Interviewer: A lone phenylalanine sits among the helices and loops of this site on an archaeal phage tail assembly protein. The target sequence, possibly just one domain, is: MPLKLQGVLSDKITINDYTFEVKGLSRLKAYEYLKKVQEMKLQSEDKVNVDTVCELENWLVDQAISDEKGRQLVKDLPRNEFDQVINLIFKLSGLELTPESKNS

The starting minibinder, 92 residues long, is: SSEAERERRRQQREFRIVQEWYRENKEEIDKFAEKHKKEFPGLASFLKALEKMDPNDPEMSSLLRFMSALFHVAAGHPEFAELFRKLLKKLQ

The predicted pose of the binder on its target:
Amino acid sequence: MPLKLQGVLSDKITINDYTFEVKGLSRLKAYEYLKKVQEMKLQSEDKVNVDTVCELENWLVDQAISDEKGRQLVKDLPRNEFDQVINLIFKLSGLELTPESKNS
Amino acid sequence: SSEAERERRRQQREFRIVQEWYRENKEEIDKFAEKHKKEFPGLASFLKALEKMDPNDPEMSSLLRFMSALFHVAAGHPEFAELFRKLLKKLQ
């Protein structure tokens, strides 16, 4: 029997009544993300460089969302809502520190 | 956005646990970061930010995600794998 695989995980999100797909990163894209973080440099020894953080977060959005309007809507979100989308990308990519969903 | 607030609170809890773990193991973690600074040039700076940052900081979620990524890569080294196991146990 041939192996049947699903591929990358996906989910749909809605912003201002517009619904589009968000995909997890492939294994190769996840390795690329990890390499980018590994090589990241901060502006100063005890401060996060906002521009570098913004660039990497936008890169994640660009990999995970093929819909151009969807990408722009996400990038324009307020910080707390943007974080929800990035968290979803992490979840779909298997990059979380701990699995969150537990039914009890 | 109550879903956003629940997720934020979960991340804040995780962030506090990571901060506690860092403080408990600070000498060993800082030594690792110095020893491997060519491989992880920003790790020491990220650790300083981790130690100082208020869990309510708007940048907290981003820092937590970057630290998660860095720790997973660093856990490929035996001396850090043990430290990472301790962190994962605390997160359970």

How do the two meet?

Designer: Every structure and binding effect here is computed, not measured. That phenylalanine, target F90, lies with I86 against R65 on the binder's helix 3. The next binder residue, F66, rests on target V37, M40, V53 and L56. Binder helix 1 supplies hydrogen bonds, helix 2 meets the loop around target L42, and helix 4 reaches target L97.

Interviewer: How does the binder mutation L88→Q alter recognition of the target?

Designer: Predicted recognition improves. On helix 4, leucine and glutamine alike only graze target L97, but binder L64 now settles against that leucine. The benefit may therefore be indirect, coming from a shift in nearby packing. This design becomes the baseline.

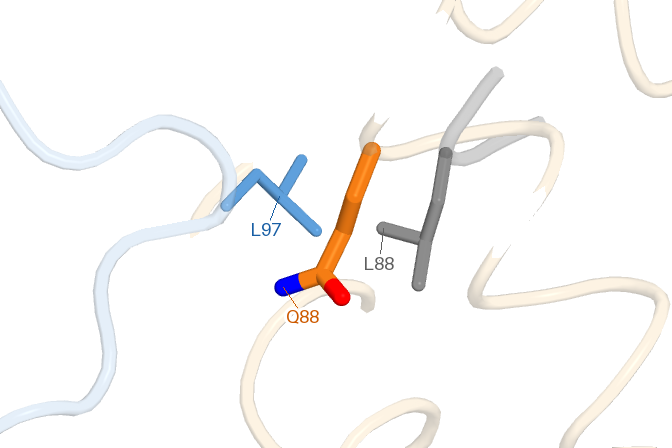
Binder L88→Q beside target L97, with the old side chain gray, the new one orange and target residues blue. These views use one predicted model apiece and draw its polar contacts as dashes; a bond that most other predictions lack is treated as absent in the text.

Interviewer: After R8→Y, does binding go down?

Designer: No, it is predicted to stay level. Neither arginine nor tyrosine makes a lasting contact with the target from this spot on helix 1, which may be why trading a charge for an aromatic ring matters so little. The baseline keeps R8.

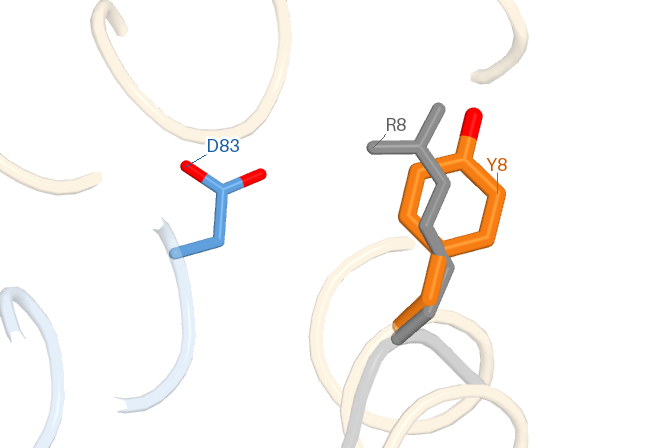
Binder R8→Y, shown with target D83.

Interviewer: What is the impact of R65→K on binding strength?

Designer: Computed strength is essentially unaffected. Arginine forms salt bridges with target E57 and D83, and the shorter lysine loses both. It still lies against target I86 and F90, hydrogen-bonds to N87 and carries a positive charge. The bridges seem dispensable when those features remain. R65 stays.

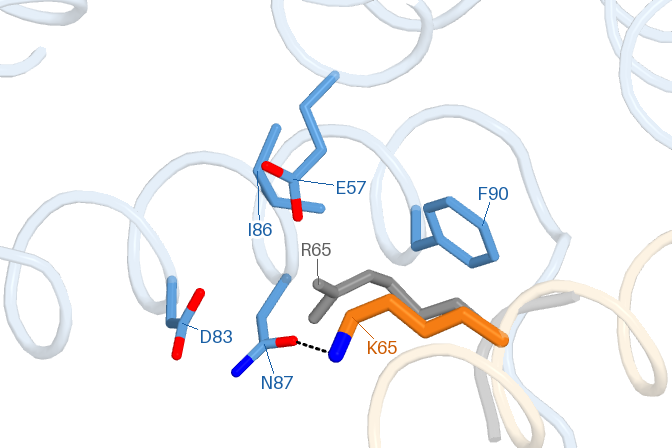
Binder R65→K among target E57, D83, I86, N87 and F90.

Interviewer: Would swapping the baseline for the Q88→V design improve the binder?

Designer: No, the prediction is a setback. Valine skims target L97 much as glutamine does, but the contact between binder L64 and target L97 disappears. That contact is missing with either leucine or valine at position 88, suggesting that the polar glutamine supports the local arrangement better. Q88 is retained.

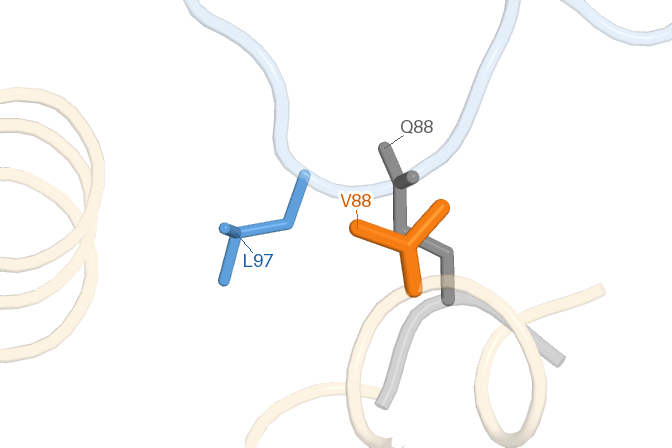
Binder Q88→V next to target L97.

Interviewer: Tell me whether L64→F binds better or worse than the baseline.

Designer: Worse, as modelled. Both side chains reach from helix 3 to target L97, so the contacts alone don't explain the drop. A rigid aromatic ring may fit this space less comfortably than leucine, which stays.

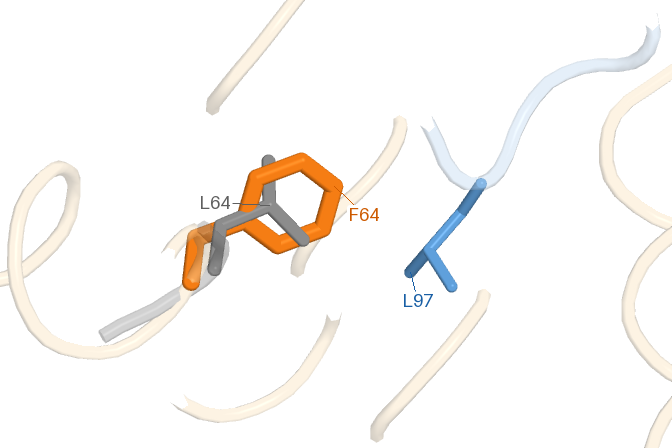
Binder L64→F with target L97.

Interviewer: Does G42→M leave binding intact?

Designer: Yes, and predicted binding improves. Glycine, on helix 2, has no side chain and hardly reaches target Q38. Methionine lies against both Q38 and L42 of the target. Its long, flexible, nonpolar side chain plausibly covers surface that glycine leaves open, and it may also steady the helix. M42 joins the baseline.

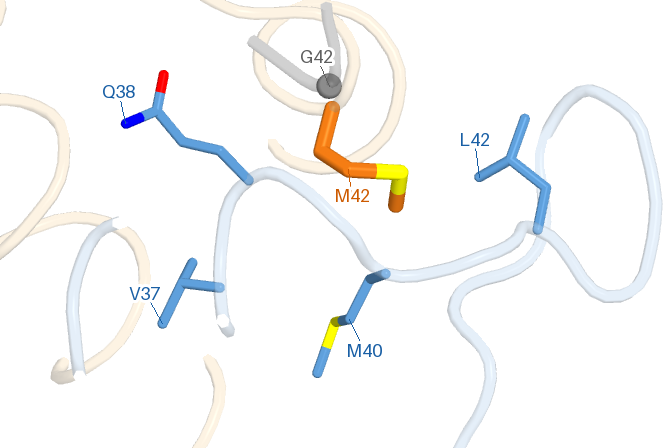
Binder G42→M with target V37, Q38, M40 and L42.

Interviewer: How does L91→I change the way the binder recognises the target?

Designer: Modelled recognition is unchanged. Either isomer on helix 4 contacts target L97 and T98. Elsewhere, binder E14 loses its hydrogen bond to target T98, binder H72 loses one to the backbone of target L95, and binder Q88 leaves target P99. Why those losses cost so little is unclear. The baseline keeps L91.

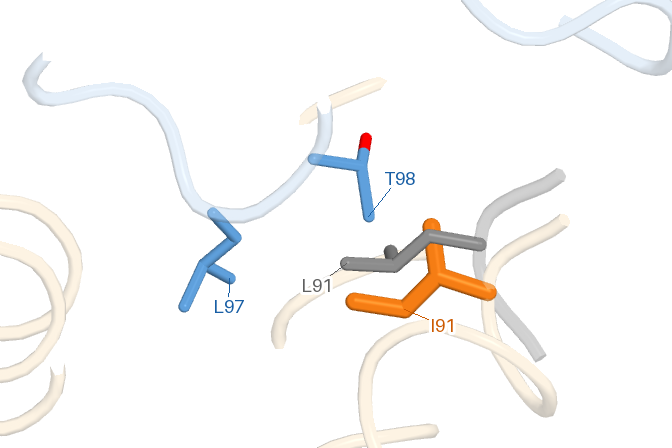
Binder L91→I beside target L97 and T98.

Interviewer: Does binding drop with A49→I?

Designer: No, it is predicted to rise instead. Alanine on helix 2 has no consistent contact with the target, while isoleucine reaches L42 and D46 in the target's loop. The larger branched side chain probably fills a gap there, adding nonpolar cover to the leucine that binder M42 also meets. I49 is carried forward.

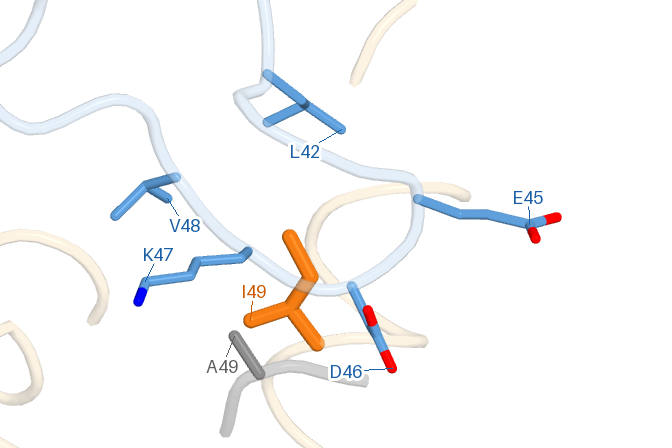
Binder A49→I with target L42, E45, D46, K47 and V48.

Interviewer: What do E3→S, E7→N and P58→E together do to binding strength?

Designer: Expected strength is about the same. On helix 1, S3 turns a faint contact with target Q84 into a hydrogen bond. Binder N7 keeps the hydrogen bond to target N87, while its packing shifts from N87 to Q84. In a binder loop, P58 brushes target R79, whereas E58 has no stable partner. These rearrangements bring no net gain, and none is adopted.

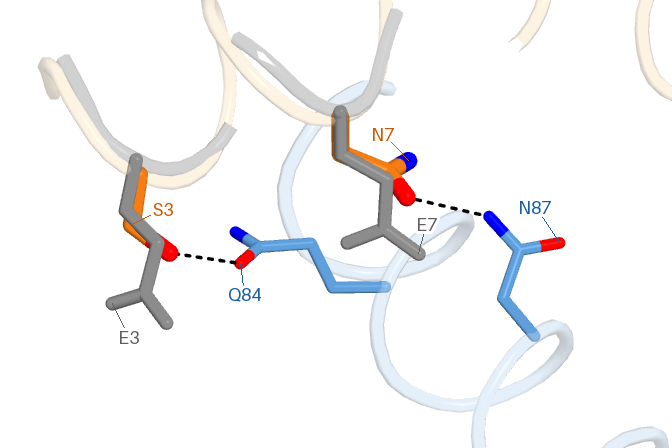
Binder E7→N and E3→S with target Q84 and N87.

Interviewer: Would the S61→P design be an improvement on the baseline?

Designer: No, it is a lateral move in the predictions. Serine, early in helix 3, only just reaches target D83, and proline sits more fully against it. A nonpolar ring may gain little from meeting a charged aspartate. S61 remains.

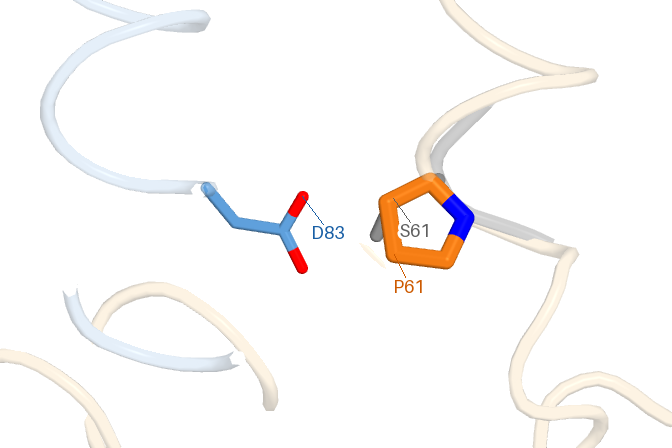
Binder S61→P beside target D83.

Interviewer: Is binding better or worse with E3→S alone?

Designer: Neither; computed binding looks about equal. Serine again makes a hydrogen bond to target Q84, which glutamate only grazes. Such bonds compete with bonds to water, which could explain the lack of benefit. The baseline keeps E3.

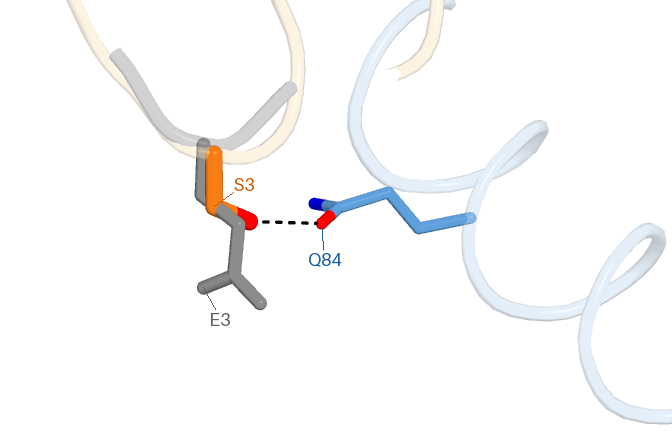
Binder E3→S beside target Q84.

Interviewer: Is binding preserved with S61→G?

Designer: Yes, it is predicted to be essentially untouched. Glycine gives up serine's marginal contact with target D83. Since serine, proline and glycine all fare alike, that contact seems to contribute little. The baseline does not change.

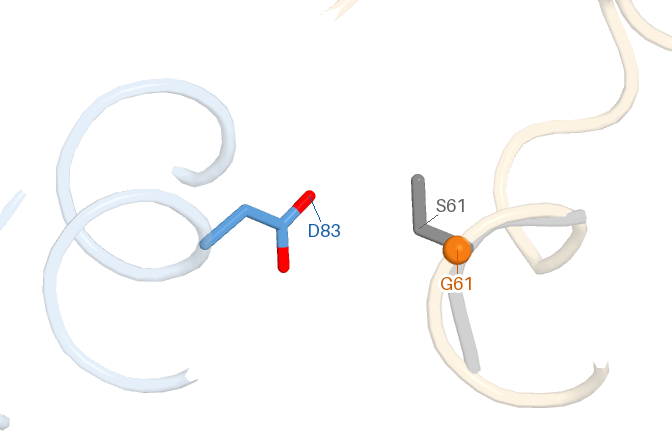
Binder S61→G, shown with target D83.

Interviewer: How does L70→Y affect recognition?

Designer: Predicted recognition holds level. Leucine on helix 3 meets target L34 and Q38. Tyrosine keeps both, adds target V37 and hydrogen-bonds to Q38. Binder F40 and F46 also gain contacts with target L34 and L42, respectively. However, backbone hydrogen bonds are lost between binder M42 and target Q38, and between binder S68 and target L97. The gains and losses may cancel, and L70 stays.

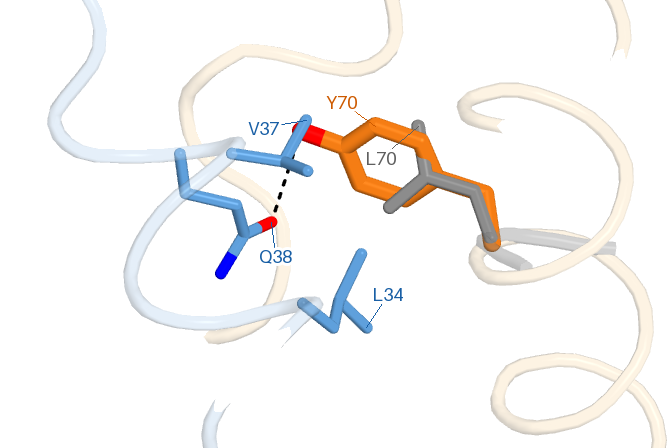
Binder L70→Y with target L34, V37 and Q38.

Interviewer: Does binding weaken after V73→L?

Designer: No, modelled binding stays where it is. Both residues on helix 3 touch target Y31 and L34. With leucine, binder A69 also meets target L34, and binder L70 meets target V37. This nonpolar patch may already be adequately covered. V73 is kept.

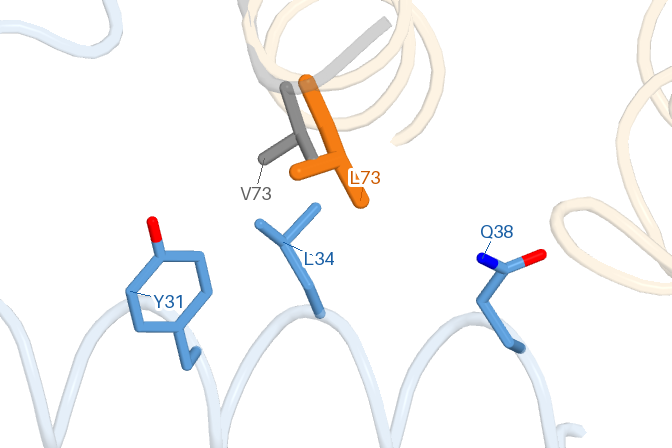
Binder V73→L with target Y31, L34 and Q38.

Interviewer: Identify the effect of R65→E on binding strength.

Designer: Predicted strength decreases. Glutamate still rests on target I86 and F90, but the salt bridges to E57 and D83 and the hydrogen bond to N87 are gone. Although arginine has a like-charged neighbour in target R79, reversing the charge just creates another such pairing, with target E57. Repulsion and lost polar contacts probably both contribute. The baseline retains R65.

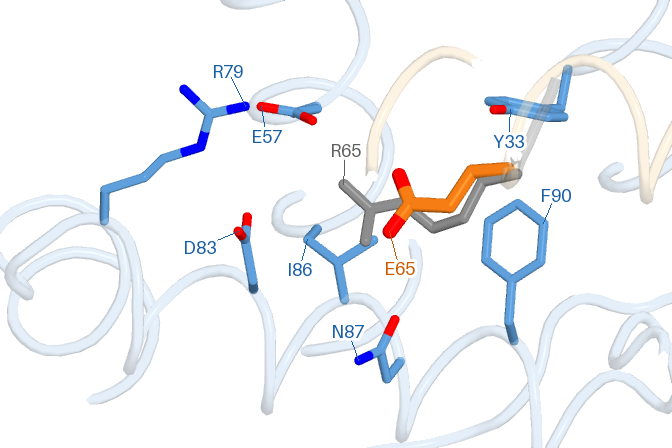
Binder R65→E among target Y33, E57, R79, D83, I86, N87 and F90.

Interviewer: Would replacing the baseline with the R65→L design help?

Designer: No, it is a computed setback. Leucine preserves the contact with target I86 and F90 but makes none of arginine's polar interactions, and binder E39 loses its backbone hydrogen bond to target Q38. Nonpolar contact alone seems insufficient. Arginine and lysine share a positive charge and the bond to target N87, while glutamate and leucine lack both, so either feature could be what matters. R65 stays.

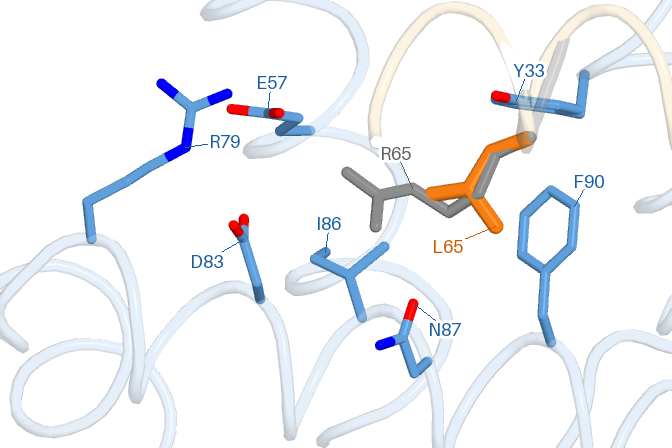
Binder R65→L among target Y33, E57, R79, D83, I86, N87 and F90.

Interviewer: Do F46→L, P58→E and E59→L together leave binding better or worse?

Designer: Better, by prediction. On helix 2, L46 keeps phenylalanine's contact with target M40 but loses V37. In the binder's loop, E58 lies against target R79, which proline only brushes. L59 trades glutamate's packing against target V48 for glancing contacts with V48, V50, V53 and R79. Binder K48 gains a salt bridge to target D46, and binder V73 loses target Y31.

No single mutation can take the credit, and P58→E also appears in the earlier combination that brings no gain. All three enter the baseline.

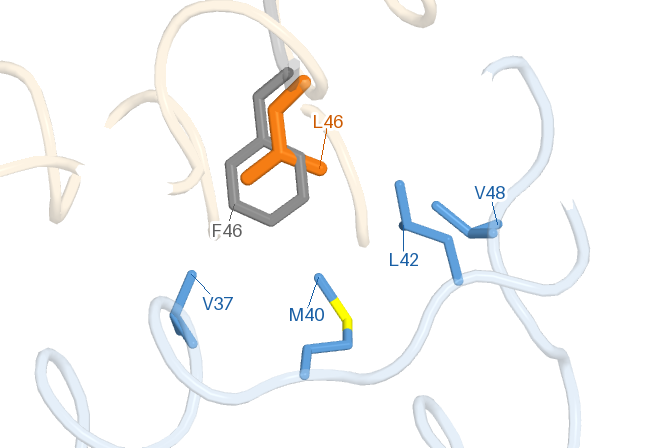
Binder F46→L with target V37, M40, L42 and V48.

Interviewer: Which design is best overall?

Designer: That one, which is predicted to bind far better than the start. It carries G42→M, F46→L, A49→I, P58→E, E59→L and L88→Q, and its modelled interface is a confident one.

Its sequence is: SSEAERERRRQQREFRIVQEWYRENKEEIDKFAEKHKKEFPMLASLLKILEKMDPNDELMSSLLRFMSALFHVAAGHPEFAELFRKLQKKLQ

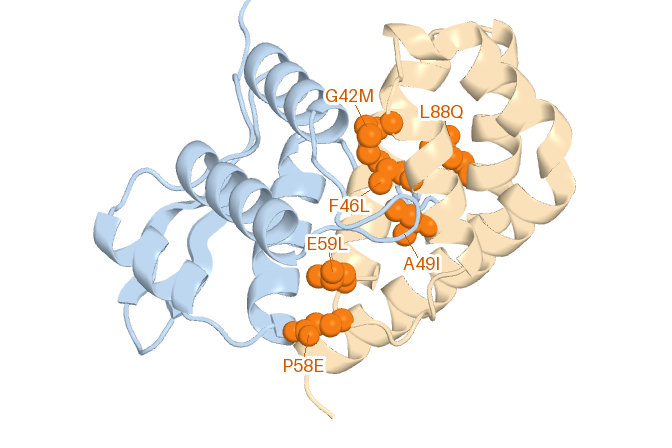
The whole final complex, with the target pale blue, the binder pale orange and side chains that differ from the start as orange spheres.

Interviewer: What does this target want from a binder?

Designer: The predictions favor a long, positive side chain at binder position 65, able to lie across target I86 and F90 and hydrogen-bond to N87. Beside it, binder F66, A69, L70 and V73 cover the nonpolar surface around target Y33, L34 and V37. On helix 2, they favor substantial nonpolar side chains at 42 and 49, both reaching target L42. Binder L46, E58 and L59 are supported only as a set.

Around target L97, they favor leucine at binder position 64 and glutamine at 88, which in the final model hydrogen-bonds to the L97 backbone and touches target P99. Binder S68 and H72 also bond to that loop's backbone, while E7, Q11 and E14 on helix 1 bond to target N87 or T98.

The predictions argue against glutamate or leucine at 65, phenylalanine at 64, and leucine or valine at 88. They are indifferent to the mutations at 3, 8 and 61, and to extra bulk at 70 or 73, so an added contact is not enough by itself to expect stronger binding.